The target is an Hpt (histidine-containing phosphotransfer) domain protein from Bacteroidota, possibly represented here by a single domain. Its binding site is mostly helical surface, with hydrophobic side chains set among polar and charged ones. The binder is a 93-residue miniprotein. All structures and effects on binding are computed estimates that have not been tested experimentally.

Target sequence: MIVDLSYLRENTGNDPDVLRELAGIFISQVQELNQSMQESLKLRDWDQLARQAHKAKTTVAIMGLHGLAQKLKQLELDILSGKDEDLYAECVSAFLQTSQQAIDELHKLIPDLSLKNT

Starting binder sequence: SVDERRERLEKLLDRAAEILAKAGLDPDDFDLYEEARGKSPRIALYFLRLLVRAAPNSEDDDDEEDDEYFAAALEILEEAISVLDELEEAESQ

Backbone model:
Amino acid sequence: MIVDLSYLRENTGNDPDVLRELAGIFISQVQELNQSMQESLKLRDWDQLARQAHKAKTTVAIMGLHGLAQKLKQLELDILSGKDEDLYAECVSAFLQTSQQAIDELHKLIPDLSLKNT
Amino acid sequence: SVDERRERLEKLLDRAAEILAKAGLDPDDFDLYEEARGKSPRIALYFLRLLVRAAPNSEDDDDEEDDEYFAAALEILEEAISVLDELEEAESQ
Repeated sequence: MIVDLSYLRENTGNDPDVLRELAGIFISQVQELNQSMQESLKLRDWDQLARQAHKAKTTVAIMGLHGLAQKLKQLELDILSGKDEDLYAECVSAFLQTSQQAIDELHKLIPDLSLKNT
Repeated sequence: SVDERRERLEKLLDRAAEILAKAGLDPDDFDLYEEARGKSPRIALYFLRLLVRAAPNSEDDDDEEDDEYFAAALEILEEAISVLDELEEAESQ
């Protein structure tokens, strides 16, 4: 399990409503990034992809996913430096896959997170 | 008064954001902050607190002065949370 609930609770003042809302922002951002990063890759829009990698880094860092944040920092730096272009799609795919695991864990750990569409 | 506490909260939020910008927060970080702010001031305050908590890692190129900015921002955020707690208690009457 990659989500550290104790870290999240401690840093949200033990307020379950705050935790739920911040988790919702994370889920919404990952869903948006899934589409926008794939489009940026297809269009080879590296300026957009770098900004999306930065936003992804911040989004996962807030949730305590520090290892993933480091990988996204490296992706952002590689894009800005024009390096390792062949690996961008693979890095994006790994980010989205790991983030989906975190989303699945959050749905298990935080009550009522999924009821917004019921 | 409720209006005075609301004005104080806004000043504390502005001050925290200003300090964090001096610590080098990217404009895209403020975009996420603005989304959190749109949900509520409480969500925004804890978003910033998590951001400050996640930012300091000694291994990168951590400047000693960035730690000072983060500590100052954290103090302001704790005061803002306290003001917001009082405001929400007053408004629930």

In the starting model, the binder's third helix lays Ile43, Phe47 and Leu50 against a hydrophobic patch formed by target Val18, Leu22 and Ile62, with binder Tyr46 alongside. Its second helix runs past target Glu21, Ile25, Gln29, His54, Lys55 and Thr58, and a binder loop reaches target Lys73. Each design is built from and compared with the reference, the best design so far, which is initially the starting binder.

With histidine in place of Glu35 in the binder's second helix, predicted affinity matches the reference. Glutamate packs against target Ile25 and hydrogen-bonds to Gln29, whereas histidine keeps only the packing. Binder Lys39 also loses contact with Ile25. The hydrogen bond appears dispensable, and the reference is unchanged.

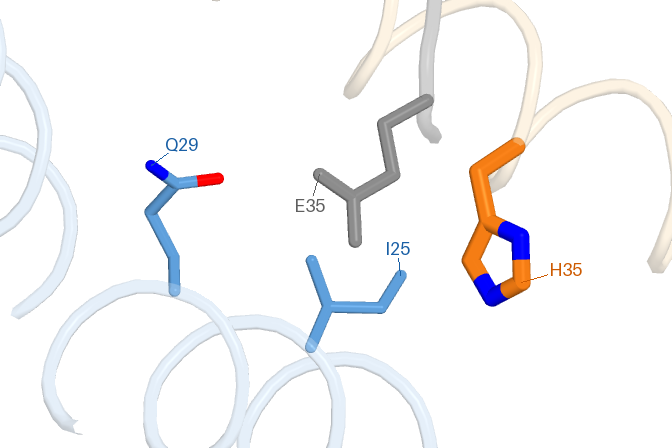
Histidine in place of binder Glu35 near target Ile25 and Gln29, with the old side chain gray, the new one orange and target residues blue. The close-ups each come from a single predicted structure, whose polar contacts are dashed; the text follows the consensus of the predictions, so the two can differ.

Glycine in place of Asp31, in the same helix, is likely neutral for binding. The salt bridge to target Lys55 disappears with the side chain, and binder Asp29 loses its hydrogen bond to target His54. Such polar pairs may contribute little because water competes for both partners. The substitution is not retained.

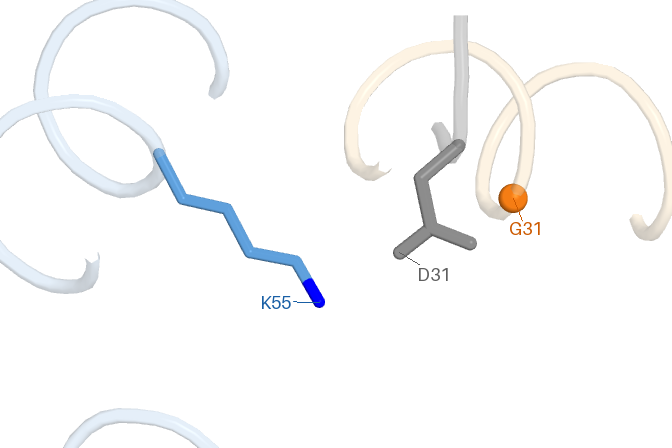
Glycine in place of binder Asp31, beside target Lys55.

The predicted effect of aspartate in place of Tyr46, in the third helix, is strongly detrimental. The tyrosine lies against target Thr12, Gly13 and Val18, but with aspartate the binder cannot be placed reliably on the target. A short, charged side chain probably cannot cover this surface as an aromatic ring does. Tyrosine stays.

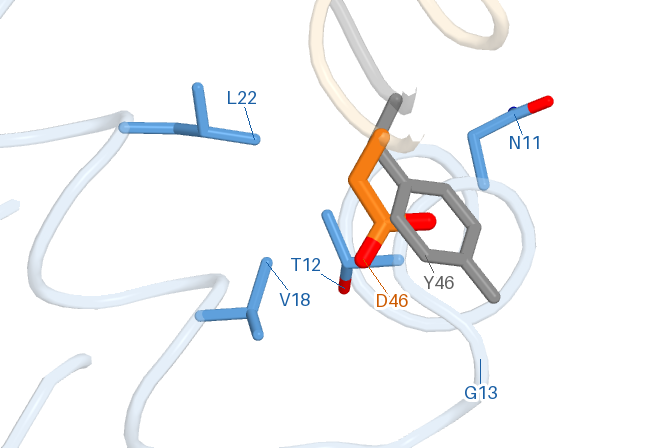
Aspartate in place of binder Tyr46, with target Asn11, Thr12, Gly13, Val18 and Leu22.

With alanine in place of Lys39, methionine in place of Leu50 and serine in place of Asp60, the binder is expected to hold the target about as tightly as the reference does. Alanine still touches target Glu21 but gives up the salt bridge to it and the packing against Ile25. Methionine preserves leucine's contacts with target Asn11 and Ile62 and also reaches Tyr7. Serine only grazes target Lys73, the aspartate's salt-bridge partner, and binder Asp29 loses its hydrogen bond to His54. Gains and losses may offset one another, and none of these substitutions is kept.

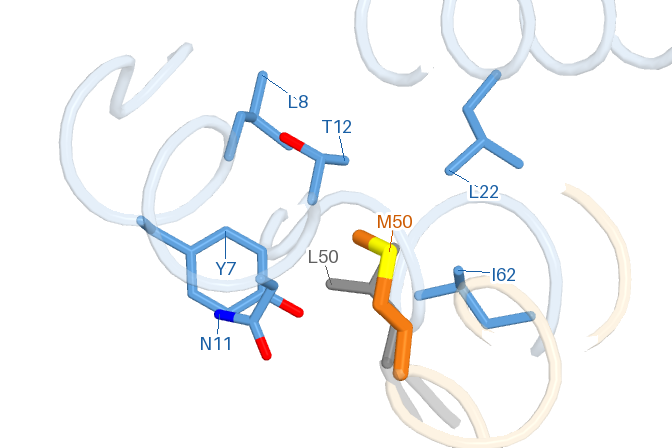
Methionine in place of binder Leu50, among target Tyr7, Asn11, Leu22 and Ile62.

When glutamate is introduced in place of Arg42, in the third helix, predicted binding holds steady. Both side chains pack against target Val18. Glutamate brings a negative charge close to target Asp15, and binder Glu88 now lies near that aspartate too, without an evident penalty. Arginine forms no salt bridge here, so there may be little to lose. The reference stands.

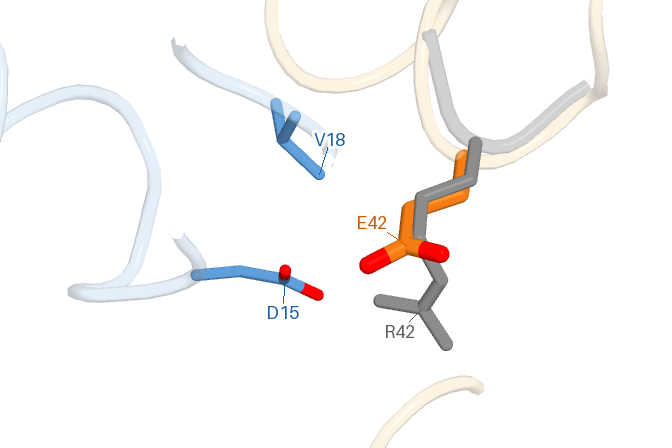
Glutamate in place of binder Arg42, near target Asp15 and Val18.

A design with glutamate in place of Lys39 has lower predicted affinity than the reference and is set aside. Lysine packs against target Glu21 and Ile25 and pairs with the Glu21 carboxylate, while glutamate confronts it with a like charge. Binder Leu32 also loses contact with target Lys55. Since alanine was tolerated at position 39, albeit with other substitutions, repulsion is a likelier cause than the missing salt bridge alone.

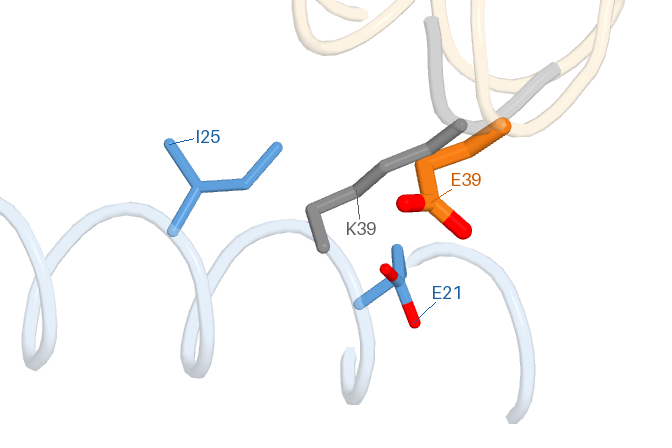
Glutamate in place of binder Lys39, facing target Glu21 and Ile25.

Lysine in place of Arg42 is likely beneficial for binding. It retains the contact with target Val18, and additionally packs against Asp15 and forms a salt bridge with it. Arginine has the same charge and glutamate did no worse than arginine, so the gain seems to depend on placing the charge where it can actually pair. This design becomes the reference.

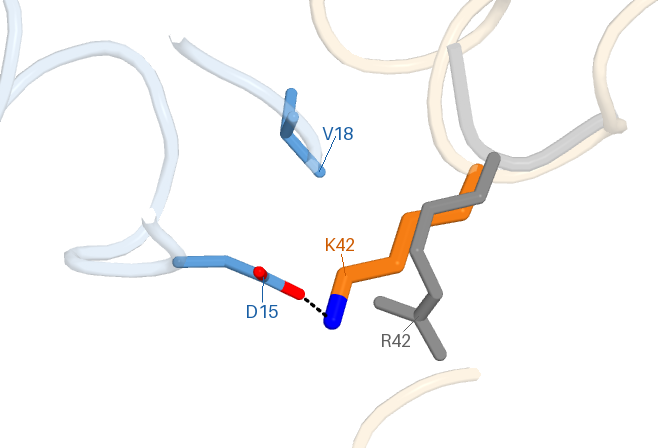
Lysine in place of binder Arg42, with target Asp15 and Val18.

The combined effect of phenylalanine in place of Glu35, isoleucine in place of Lys42 and leucine in place of Ala54 is predicted to be severely detrimental. Phenylalanine packs against target Ile25 and Gln29, but isoleucine abandons the lysine's contacts with Asp15 and Val18. Where alanine sat against target Ala61, leucine only brushes Tyr7, Thr58 and Ile62. The binder shifts, separating its Ile43 from target Leu22, Tyr46 from Gly13 and Phe47 from Ile62. Extra bulk at position 54 could be responsible, though no design tests it alone. All three are discarded.

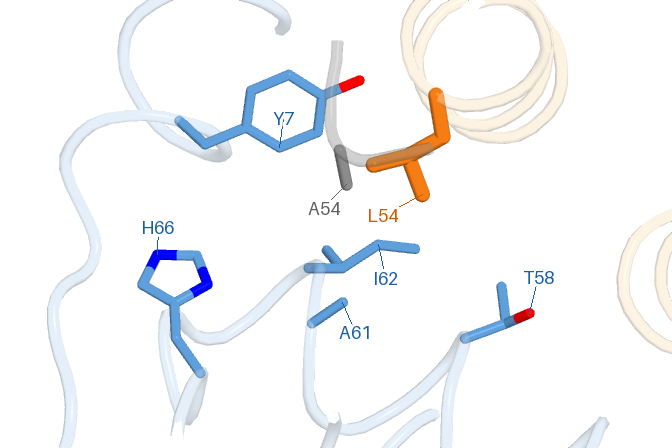
Leucine in place of binder Ala54, with target Tyr7, Thr58, Ala61 and Ile62.

Given isoleucine in place of Leu32, phenylalanine in place of Lys39 and aspartate in place of Tyr46, the binder is expected to hold the target far more loosely than the reference does. Leu32 ordinarily packs against target Gln29, Lys55 and Thr58, and Lys39 pairs with Glu21, but this design yields no dependable binding arrangement. Aspartate at position 46 produced the same result by itself, so little can be learned about the other two substitutions. None is adopted.

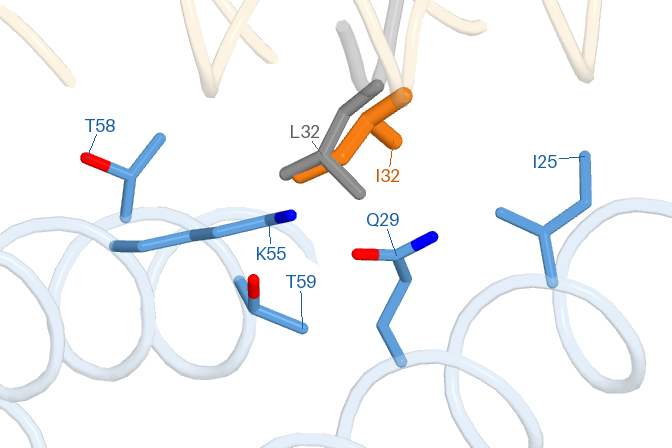
Isoleucine in place of binder Leu32, near target Gln29, Lys55 and Thr58.

When asparagine in place of Asp29, methionine in place of Ile43 and tryptophan in place of Leu50 enter the reference together, predicted binding declines. Asparagine loses the hydrogen bonds to target His54 and Thr58 and makes only a glancing contact with Lys55, which binder Leu32 no longer packs against. Methionine keeps isoleucine's contacts with target Val18, Glu21 and Leu22. Tryptophan extends beyond leucine's partners, target Tyr7, Asn11 and Ile62, to Leu8, Thr12, Leu22 and Met63, and hydrogen-bonds to Tyr7 and the Ile62 backbone. The broader contact may fail to offset the loss at position 29, or the large ring may itself fit poorly. The reference is retained.

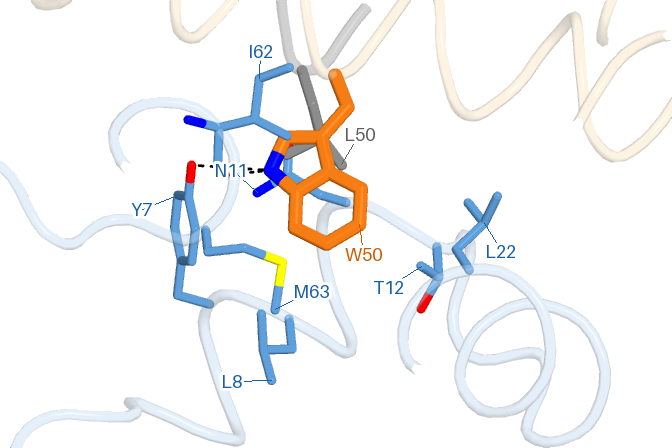
Tryptophan in place of binder Leu50, among target Tyr7, Leu8, Asn11, Leu22, Ile62 and Met63.

With leucine in place of Ser58, at the end of the third helix, predicted affinity increases over the reference. Serine makes no consistent contact, whereas leucine packs against target Lys57 and Ala61. Neighboring binder Asn57 now packs against target His66 and hydrogen-bonds to it, and gains a backbone hydrogen bond with Gln70. Leucine probably anchors this end of the helix by covering the alanine and the nonpolar stem of the lysine. The design becomes the new reference.

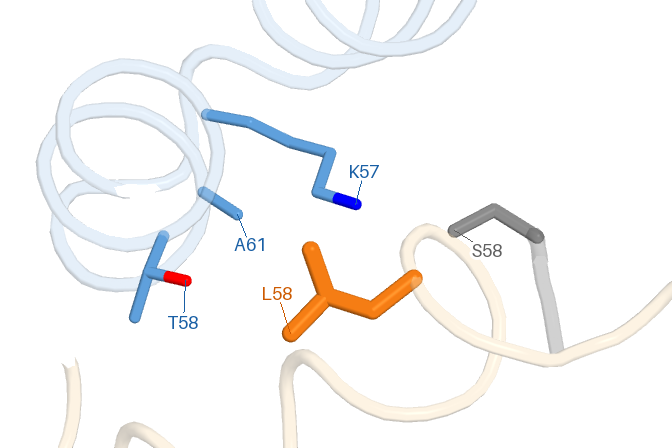
Leucine in place of binder Ser58, near target Lys57 and Ala61, with the old binder superimposed on the new pose.

Serine in place of Asp26, glutamine in place of Glu35 and tryptophan in place of Leu51 are together likely beneficial for binding. Serine, in the loop before the second helix, adds a hydrogen bond to the existing contact with target His54. Glutamine keeps the hydrogen bond to target Gln29 but leaves Ile25, and tryptophan packs against Ile62 as leucine did. Binder Asp28 and Asp31 gain salt bridges to target Arg51 and Lys55, respectively, and binder Leu32 gains contact with Thr58. The second helix may be better seated, but no single substitution can be credited. All three pass into the reference.

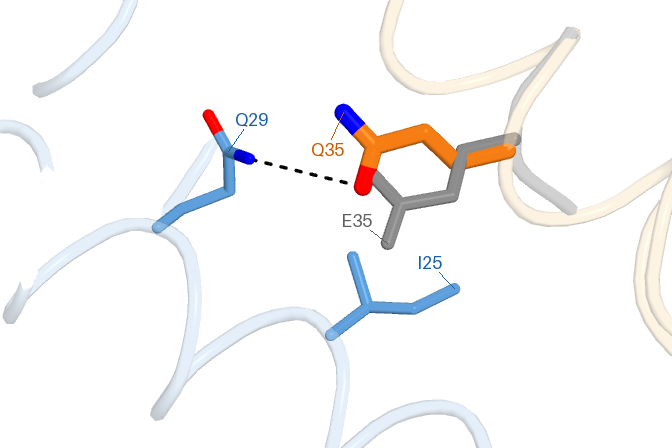
Glutamine in place of binder Glu35, with target Ile25 and Gln29.

The computed effect of alanine in place of Phe47 is detrimental. The aromatic ring spans target Leu22 and Ile62, while alanine scarcely reaches Leu22. Binder Leu32 and Gln35 pick up contact with target Ile25, and Leu32 also with Ile62, but binder Ser26 leaves His54 and the salt bridge from Asp28 to target Arg51 breaks. The rearrangement apparently does not make up for uncovering the hydrophobic patch, and phenylalanine stays.

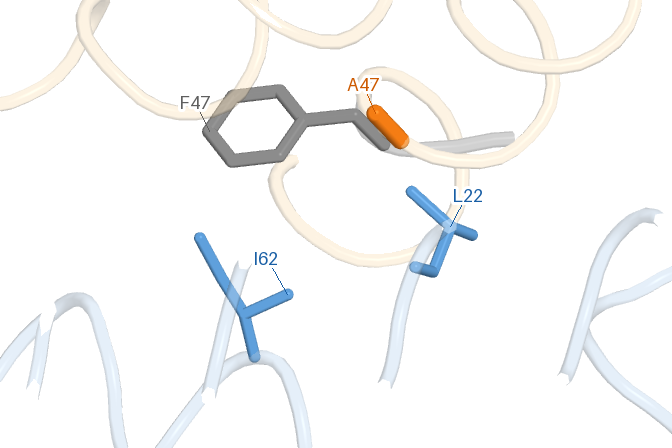
Alanine in place of binder Phe47, facing target Leu22 and Ile62.

With lysine in place of Leu50, the binder is predicted to grip the target much more loosely than the reference does. Lysine still packs against target Asn11 and Ile62 and exchanges packing against Tyr7 for a hydrogen bond. The likely cost is a charge confined in largely nonpolar surroundings without an acidic partner, a cost that the earlier, tolerated methionine would not incur. Leucine is kept.

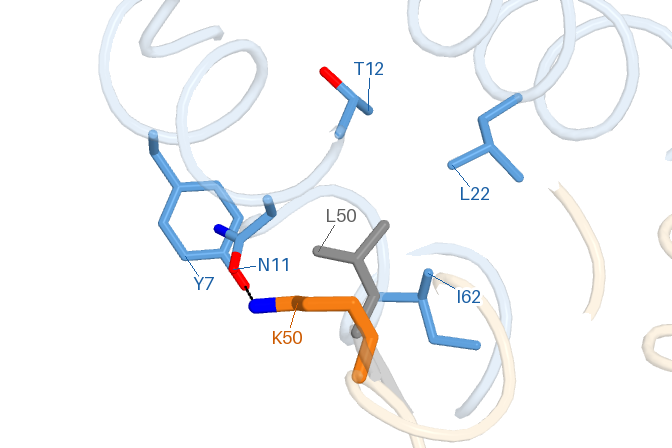
Lysine in place of binder Leu50, with target Tyr7, Asn11, Leu22 and Ile62.

When arginine is introduced in place of Ala36, in the second helix, modeled binding declines sharply. Alanine only skims target Ile25, whereas arginine packs against it, as binder Leu32 now does. Meanwhile, binder Ser26 loses its contacts with target His54, and Asp28 its salt bridge to Arg51. A long, charged side chain may be hard to accommodate here, although the contacts do not fully explain the size of the decline. The reference is unchanged.

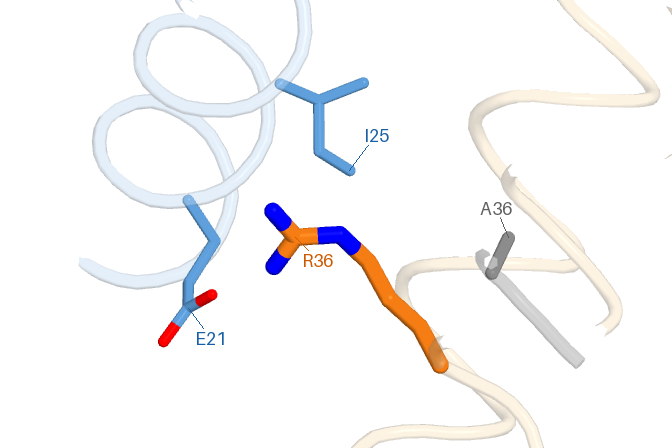
Arginine in place of binder Ala36, near target Glu21 and Ile25, with the old binder superimposed on the new pose.

A design with lysine in place of Ile43 has greatly decreased predicted affinity and is not carried forward. Lysine keeps contact with target Val18 and Glu21 but loses Leu22, and forms no salt bridge with Glu21. Binder Asp31 and Leu32 also part from target Lys55, and binder Lys39 from Ile25. As at position 50, an unpaired charge seems a poor replacement for a hydrophobic side chain on this patch.

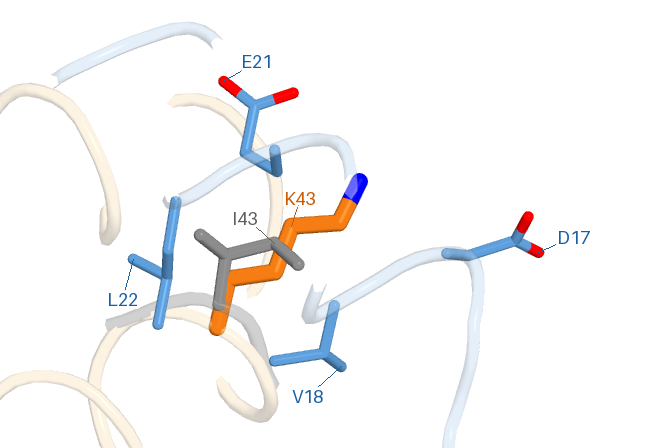
Lysine in place of binder Ile43, with target Val18, Glu21 and Leu22.

Leucine in place of Asp60, in the loop after the third helix, is likely neutral for binding. The salt bridge to target Lys73 gives way to packing against Lys73 and Leu77. The two kinds of contact may be of similar, modest value at this edge of the site, and aspartate is retained.

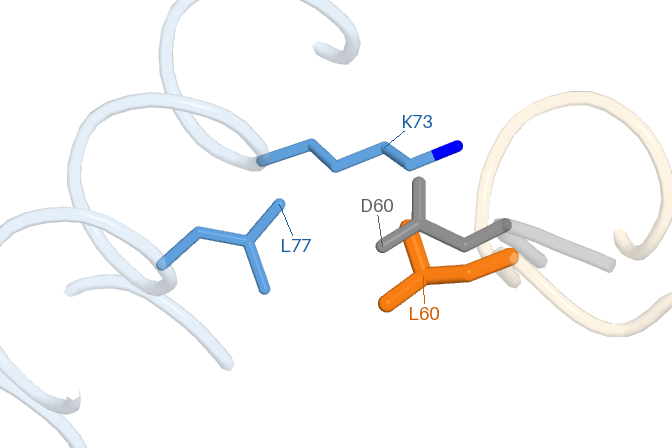
Leucine in place of binder Asp60, beside target Lys73 and Leu77.

The best design overall carries serine in place of Asp26, glutamine in place of Glu35, lysine in place of Arg42, tryptophan in place of Leu51 and leucine in place of Ser58. It is predicted to bind far better than the starting binder, with a confidently modeled interface.

Final binder sequence: SVDERRERLEKLLDRAAEILAKAGLSPDDFDLYEQARGKSPKIALYFLRLWVRAAPNLEDDDDEEDDEYFAAALEILEEAISVLDELEEAESQ

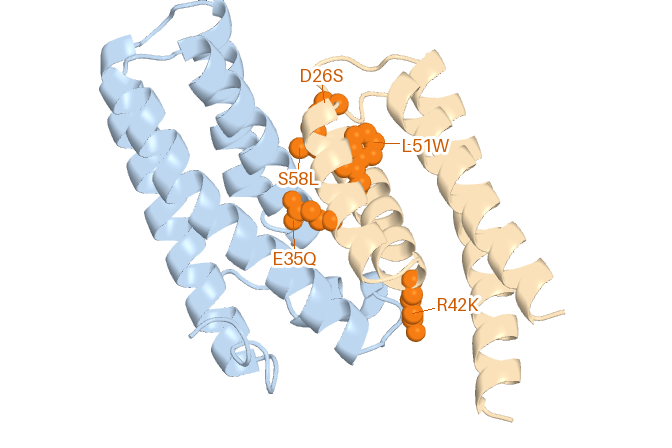
The final complex, with the target pale blue, the binder pale orange and side chains that differ from the start as orange spheres.

The predictions favor a binder whose third helix covers the target's hydrophobic patch and its rim. This calls for a nonpolar side chain at binder position 43 against target Val18 and Leu22, a large one such as phenylalanine at 47 across Leu22 and Ile62, and leucine or perhaps methionine at 50 beside Tyr7 and Ile62. Tyrosine suits position 46, over target Thr12 and Gly13, and leucine at 58 extends the interface to Lys57 and Ala61.

Around this core, the models favor lysine at binder position 42, paired with target Asp15. Ser26, Gln35 and Trp51 are supported only as a set, in a design where binder Asp28, Asp29 and Asp31 meet target Arg51, His54 and Lys55. Positions 31, 35 and 60 appear tolerant of change. The predictions disfavor lysine at 43 or 50, aspartate at 46, alanine at 47, glutamate at 39 opposite target Glu21, and arginine in place of the small Ala36. Less certainly, they also argue against enlarging Ala54.